# Fitting a helical minibinder to a Tenacibaculum protein

The binder covered a patch of strands and flanking loops on a ricin B lectin domain-containing protein from Tenacibaculum. Tyrosines, a histidine, glycines and aliphatic side chains shared this surface with polar and charged residues. The binder, 87 residues long, lay against it with two helices.

Target sequence: MGMSSSRRYGSPPIQTITMVTTSTESDWKVRHAGSVGAIKWHALGNTYERNMPEINLSSSAGRKKIIIESSKGLNGLYCLGNGLTTLDLTNNPSLVYLSCTDNFLNILDVSKNNRLLQINCKYNSNLTKIHVNQNQLDILNGVTPQPDDWSWIKDPSATYVLKQ

Starting binder sequence: MSKKEEREAKKAKLAKLKSMKKDNNKTFKWFVKLFEKIIKEMEKAGGDEDGPEFDNPKENISDAKKQHKKDQKRLKRRIKKLEKELK

Here is the predicted structure of the unmutated complex.
């Protein structure tokens, strides 16, 4: 039975991650972007239908927006040293793992990422607030038990704060 | 900037690189373990992906491992260079 294409009504909403980078690398690339479905990238008028494309950012010296679209959502994103000043995760609820080490983030909001088990956001020297939801905060404060594979790592200068 | 300030900046950079190398290796191993669990769950559910034209999740992990290995070697070389400069 050909159920994959003919019997699915109303596809689930496409999940997105939006990044802003100041990098000018001609071969800009994340370390990993993983999904059980297809991933599409948009940057500087170009589209890439690969998990980890090399993106040429050398034509713009300013802040550049990079958008990841995923029909089934990204489960993991490993963006080490990518010149990121913004990382918007609020439209990718499927995320389980995030590493955004060695960037220029000032704030990180994971309050919509209820499946998130592992975060490493160290080496973001200006990251002072990490916004979380109440369930996440209860786990972080020891009110409820940590799930298996839980690991949330931040710089000491950052604080988990409840998103209002 | 004074020579003393330059030396202290190099020491701070060396400490950051060493910590980053260790942390990145640990968290990458956890990432691989976690993503392999996700792939296995998809396979057990009889995955109905969009066909063979999309990147294979197992090849995606293999590519990530190759990139991680390169990053670790690059960090090792940068650490050795700074250690030599600080002698």
């Amino acid at each position: 039975m050909g159920m994959s294409s003919s019997r699915r009504y109303g596809s689930p909403p496409i999940q997105t991650i939006t990044m802003v980078t100041t990098s000018t690398e001609s071969d800009w690339k994340v370390r990993h972007a993983g999904s059980v479905g297809a991933i599409k990238w948009h940057a500087l008028g170009n589209t890439y239908e690969r998990n980890m494309p090399e993106i040429n950012l050398s034509s713009s010296a300013g802040r550049k927006k990079i958008i990841i679209e995923s029909s089934k959502g990204l489960n993991g994103l490993y963006c080490l040293g990518n010149g990121l000043t913004t990382l918007d995760l609020t439209n990718n609820p499927s995320l389980v793992y995030l590493s955004c080490t060695d960037n220029f983030l000032n704030i990180l909001d994971v309050s919509k990422n209820n499946r998130l088990l592992q975060i490493n956001c160290k080496y973001n020297s200006n990251l002072t607030k990490i916004h979380v939801n109440q369930n996440q905060l209860d786990i972080l404060n020891g009110v409820t038990p940590q799930p298996d594979d839980w690991s949330w790592i931040k710089d000491p200068s950052a604080t988990y704060v409840l998103k209002q | 900037m004074s020579k003393k300030e330059e030396r202290e900046a190099k020491k701070a950079k060396l400490a950051k690189l060493k910590s980053m190398k260790k942390d990145n290796n640990k968290t990458f191993k956890w990432f691989v373990k976690l993503f392999e669990k996700i792939i296995k769950e998809m396979e057990k559910a009889g995955g109905d992906e969009d066909g063979p034209e999309f990147d294979n999740p197992k090849e995606n992990i293999s590519d990530a491992k190759k990139q991680h290995k390169k990053d670790q070697k690059r960090l090792k070389r940068r650490i050795k260079k700074l250690e030599k400069e600080l002698k």

All structures and binding effects described here were predicted by computation, and none was measured. Each design added substitutions to the running best, which at first was the starting binder.

1. W30A removed a helix 1 tryptophan that rested against target Q118 and S151. The predicted outcome for binding was little change, and the starting binder was kept. Alanine only grazed Q118, and binder K33 lost its salt bridge to target D149, so neither the ring nor that bridge seemed essential.

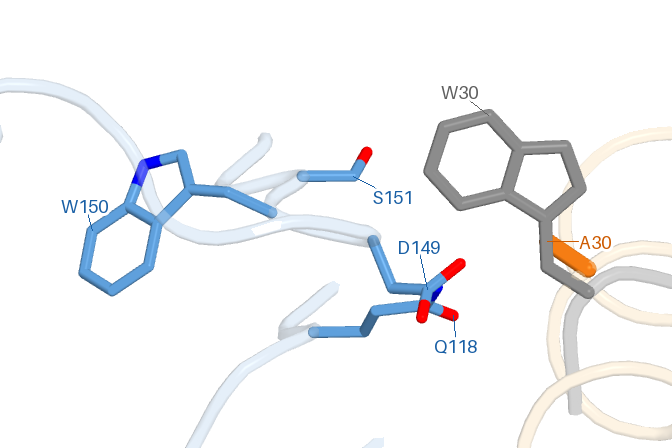
W30A, with the old side chain in gray, the new one in orange and target Q118, D149, W150 and S151 in blue. Throughout, dashed lines are the polar contacts of just the one model drawn; the description keeps to bonds found in a majority of the models.

2. F35N, N60T and H68N replaced a phenylalanine lying on target G34 and S35, an asparagine against target N51, and a histidine with no steady partner. Predicted affinity fell relative to the running best. The binder shifted, and its N35 and T60 merely brushed target H32. Losing the ring over the glycine was a plausible cause.

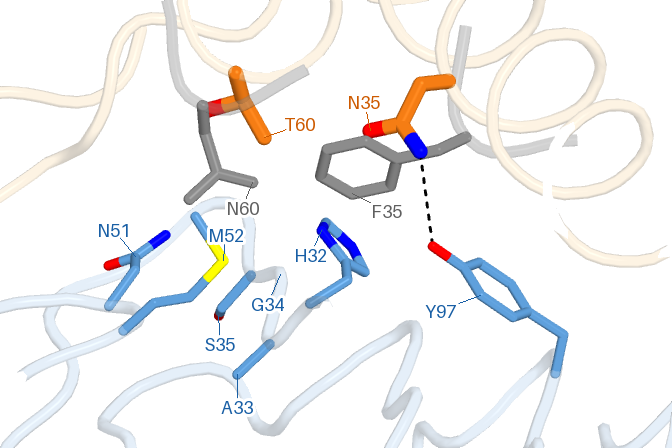
N60T and F35N near target H32, G34, S35 and N51.

3. D55S, N60K and D71Y altered helix 2, where D55 skimmed target R50 and N51, N60 met target N51, and D71 formed a salt bridge with target R31. Engagement with the target likely faded. S55 had no steady contact, K60 made only faint ones, and Y71 lay against target R31 and L80. That packing may have been a poor trade for a charge pair.

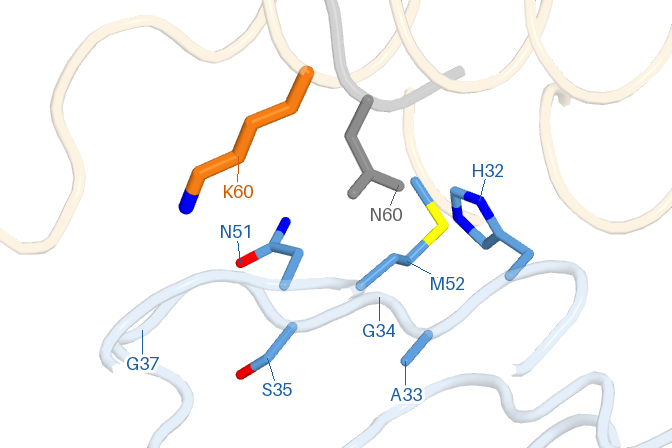
N60K near target S35, G37 and N51.

4. M20L, K37N and N60L changed a methionine against target D102 and Y123, a lysine grazing target D149, and the asparagine beside target N51. Together they made the binder far stickier in the prediction, and this became the running best. In a shifted pose, L20 added target L80, L60 added target G34, and binder D23 hydrogen-bonded to target N120, while N37 had no steady partner. Better nonpolar packing may have helped, though no single substitution could be credited.

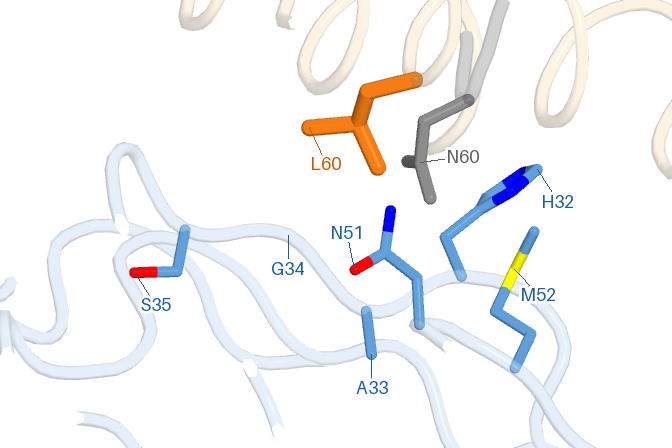
N60L near target G34, S35 and N51.

5. D23K, W30R and D63Y replaced the aspartate bonded to target N120, the tryptophan now against target Y97, Q118 and D149, and an aspartate brushing target M52. The result was a large decline in predicted binding. The binder could not be placed reliably. One possible reason was repulsion between the new K23 and target K122.

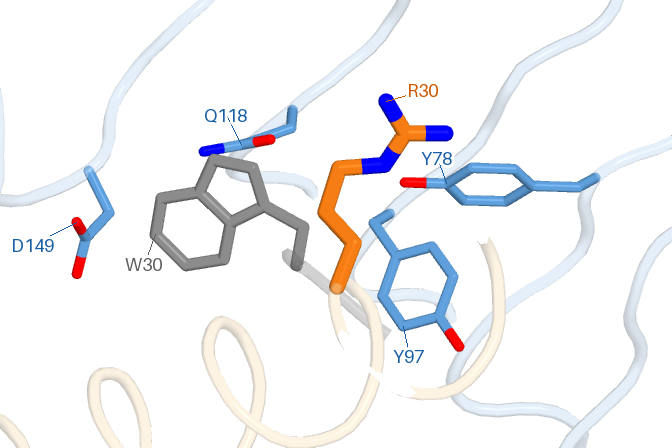
W30R with target Y78, Y97, Q118 and D149.

6. W30S, F35Q and D55N changed the same tryptophan, the phenylalanine over target G34, S35 and N75, and an aspartate against target G37. Computed affinity fell far below the running best, and no dependable binding arrangement emerged. Since alanine had been tolerated at position 30, suspicion fell on F35Q or on losing both rings at once.

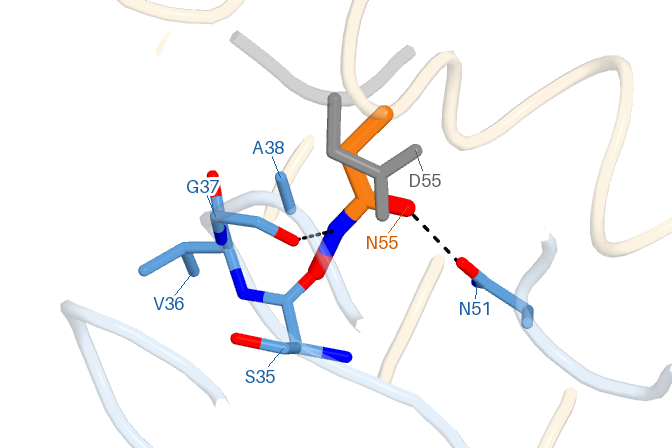
D55N with target V36, G37 and A38.

7. Q67Y replaced a helix 2 glutamine that hydrogen-bonded to target K29 and lay along target R31 and H32. Modelled engagement faded sharply. Tyrosine scarcely reached K29, and binder D23 lost its bond to target N120. The site appeared to suit a slim, flexible amide better than a rigid ring.

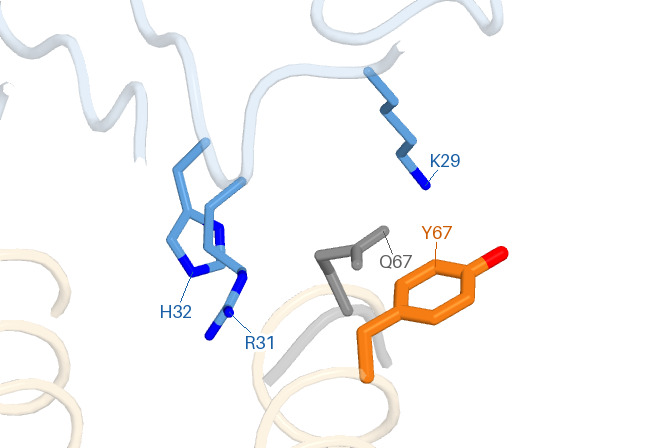
Q67Y beside target K29, R31 and H32.

8. F28Y, E53W and H68Q altered residues in only light contact: F28 and H68 with target H32, and E53 with target G37, A38 and S71. The binder was predicted to be much less sticky. Y28 settled on target Y78, but the pose moved, and binder W30, F31 and F35 each lost a contact. The added bulk may have unseated this aromatic group.

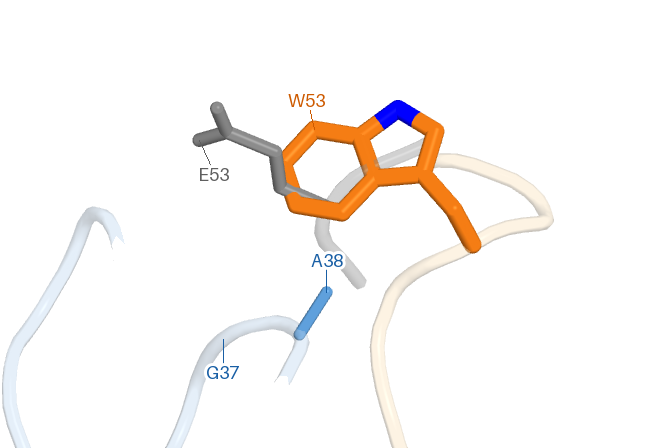
E53W near target G37 and A38, with the old binder laid onto the new pose.

9. S19D, N24A and F28L changed helix 1, where S19 hydrogen-bonded to target K122 and Y123, N24 bonded to target Y78, and F28 brushed target H32. Predicted binding improved, and all three were carried forward. D19 kept the Y123 bond and formed a salt bridge with K122, while A24 and L28 touched the target only lightly. The new charge pair was a likely contributor, though it was not tested alone.

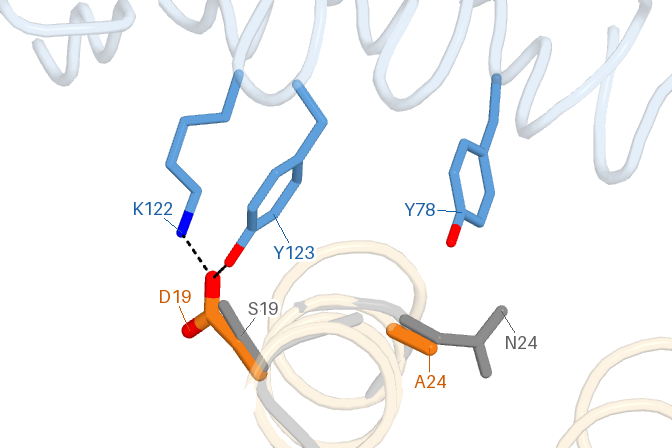
S19D and N24A near target Y78, K122 and Y123.

10. L60A shortened the leucine resting on target G34 and N51. Predicted affinity rose, making this the running best. Alanine hardly met those residues, but binder N56 gained a hydrogen bond to the backbone of target V36, and binder F35 and I38 closed onto target N75. The smaller side chain probably let its neighbors sit closer.

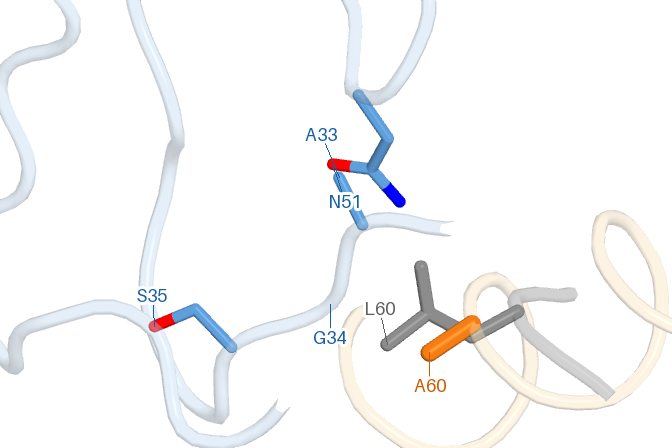
L60A beside target A33, G34, S35 and N51.

11. T27M replaced a helix 1 threonine that nestled against target Y78 and Y97 and hydrogen-bonded to the latter. Engagement likely weakened. Methionine touched both tyrosines and target S99, but the hydrogen bond disappeared, the binder shifted, and its D23 lost a salt bridge to target K122. A short, hydroxyl-bearing side chain seemed the better fit.

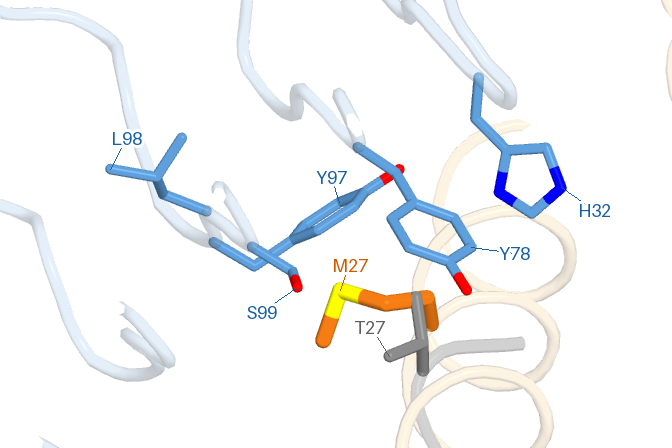
T27M near target Y78, Y97 and S99.

12. T27L, A64Q and D71W changed that threonine, an alanine against target H32, and the aspartate paired with target R31. They left the binder far less sticky in the model. In a shifted pose, L27 kept only target Y78, Q64 hydrogen-bonded to H32, and W71 lay on target L80. The new contacts apparently could not replace the polar links to target Y97 and R31.

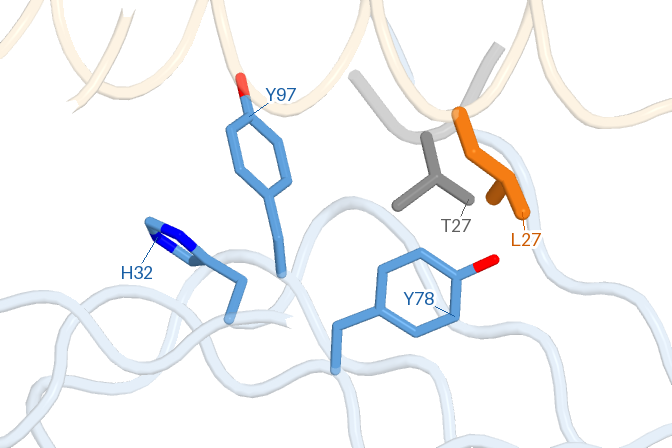
T27L near target H32, Y78 and Y97.

13. F31Y, L34V and D71K replaced a phenylalanine on target H32, A33 and G76, a leucine on target N75 and V96, and again the partner of target R31. Predicted binding declined steeply. Y31 bonded to the backbone of target G34 but left A33, V34 lost N75, and K71 put a positive charge beside R31. Repulsion and looser packing could both have contributed.

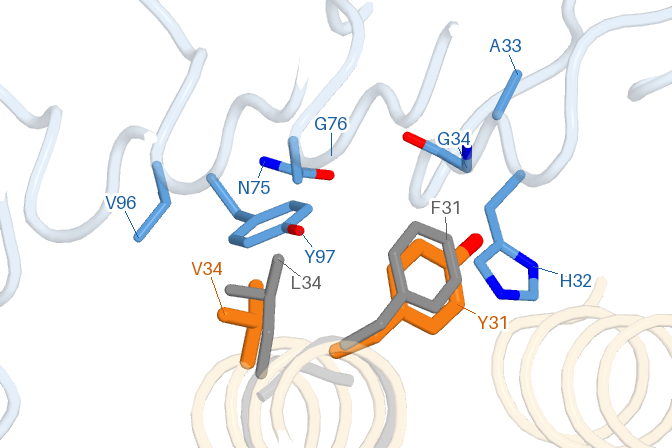
F31Y and L34V near target H32, G34, N75 and V96.

14. W30K, N56E and D63L changed the tryptophan on target Y97, Q118 and D149, the asparagine bonded to target V36, and an aspartate bonded to target N51. Computed affinity stayed about level, so the running best was retained. Both hydrogen bonds vanished, but K30 still lay along Y97 and Q118, E56 along target V36 and G37, and L63 along target N51 and M52. That packing may have been enough.

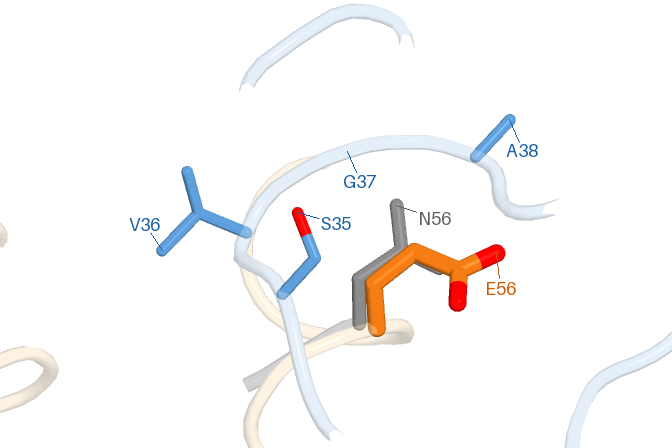
N56E beside target S35, V36, G37 and A38.

15. L28P, L34I and F35D altered a leucine grazing target H32, the leucine on target N75 and V96, and the phenylalanine over target G34, S35 and N75. Engagement likely faded greatly. The binder shifted, I34 moved onto target Y97, and neither P28 nor D35 held a steady contact. Proline may have distorted helix 1, while aspartate was probably a poor substitute for a nonpolar ring.

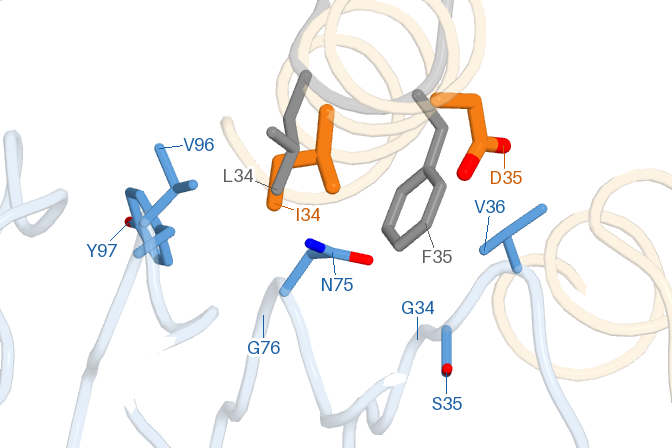
L34I and F35D near target G34, S35, N75, V96 and Y97.

Design 10 was the best overall, with predicted binding far better than the start. It carried S19D, M20L, N24A, F28L, K37N and N60A.

Final binder sequence: MSKKEEREAKKAKLAKLKDLKKDANKTLKWFVKLFENIIKEMEKAGGDEDGPEFDNPKEAISDAKKQHKKDQKRLKRRIKKLEKELK

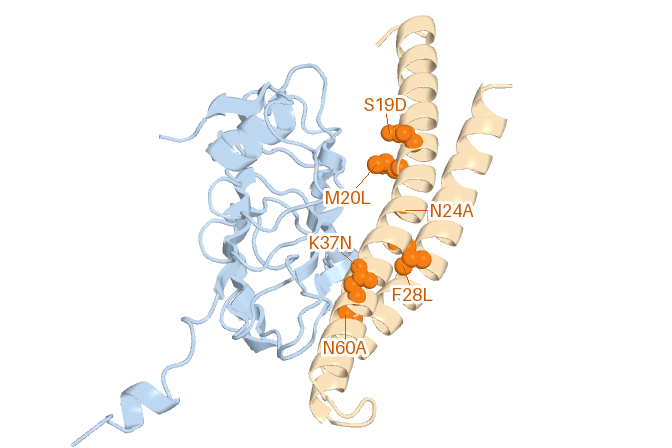
The final complex, with the target in pale blue, the binder in pale orange and side chains that differ from the start as orange spheres.

The predictions favored a nonpolar stretch of helix 1, with F31, L34, F35 and I38 covering the target around H32, G34, N75 and V96. Earlier in that helix, they favored threonine at 27 against target Y78 and Y97, and leucine at 20 against target L80 and Y123. Complementary charges accompanied these: binder D19 and D23 with target K122, and binder K16 with target D102. On helix 2, they favored a small alanine at 60, glutamine at 67 for target K29, and aspartate at 71 for target R31. Position 30 tolerated alanine or lysine in otherwise different settings, despite the tryptophan's broad contact.

The clearest things to avoid were methionine at 27 and tyrosine at 67, each tested alone. Designs with a polar residue at 35, a replacement for D71, lysine at 23 or proline within helix 1 were also predicted to bind less well, although those changes always came with others.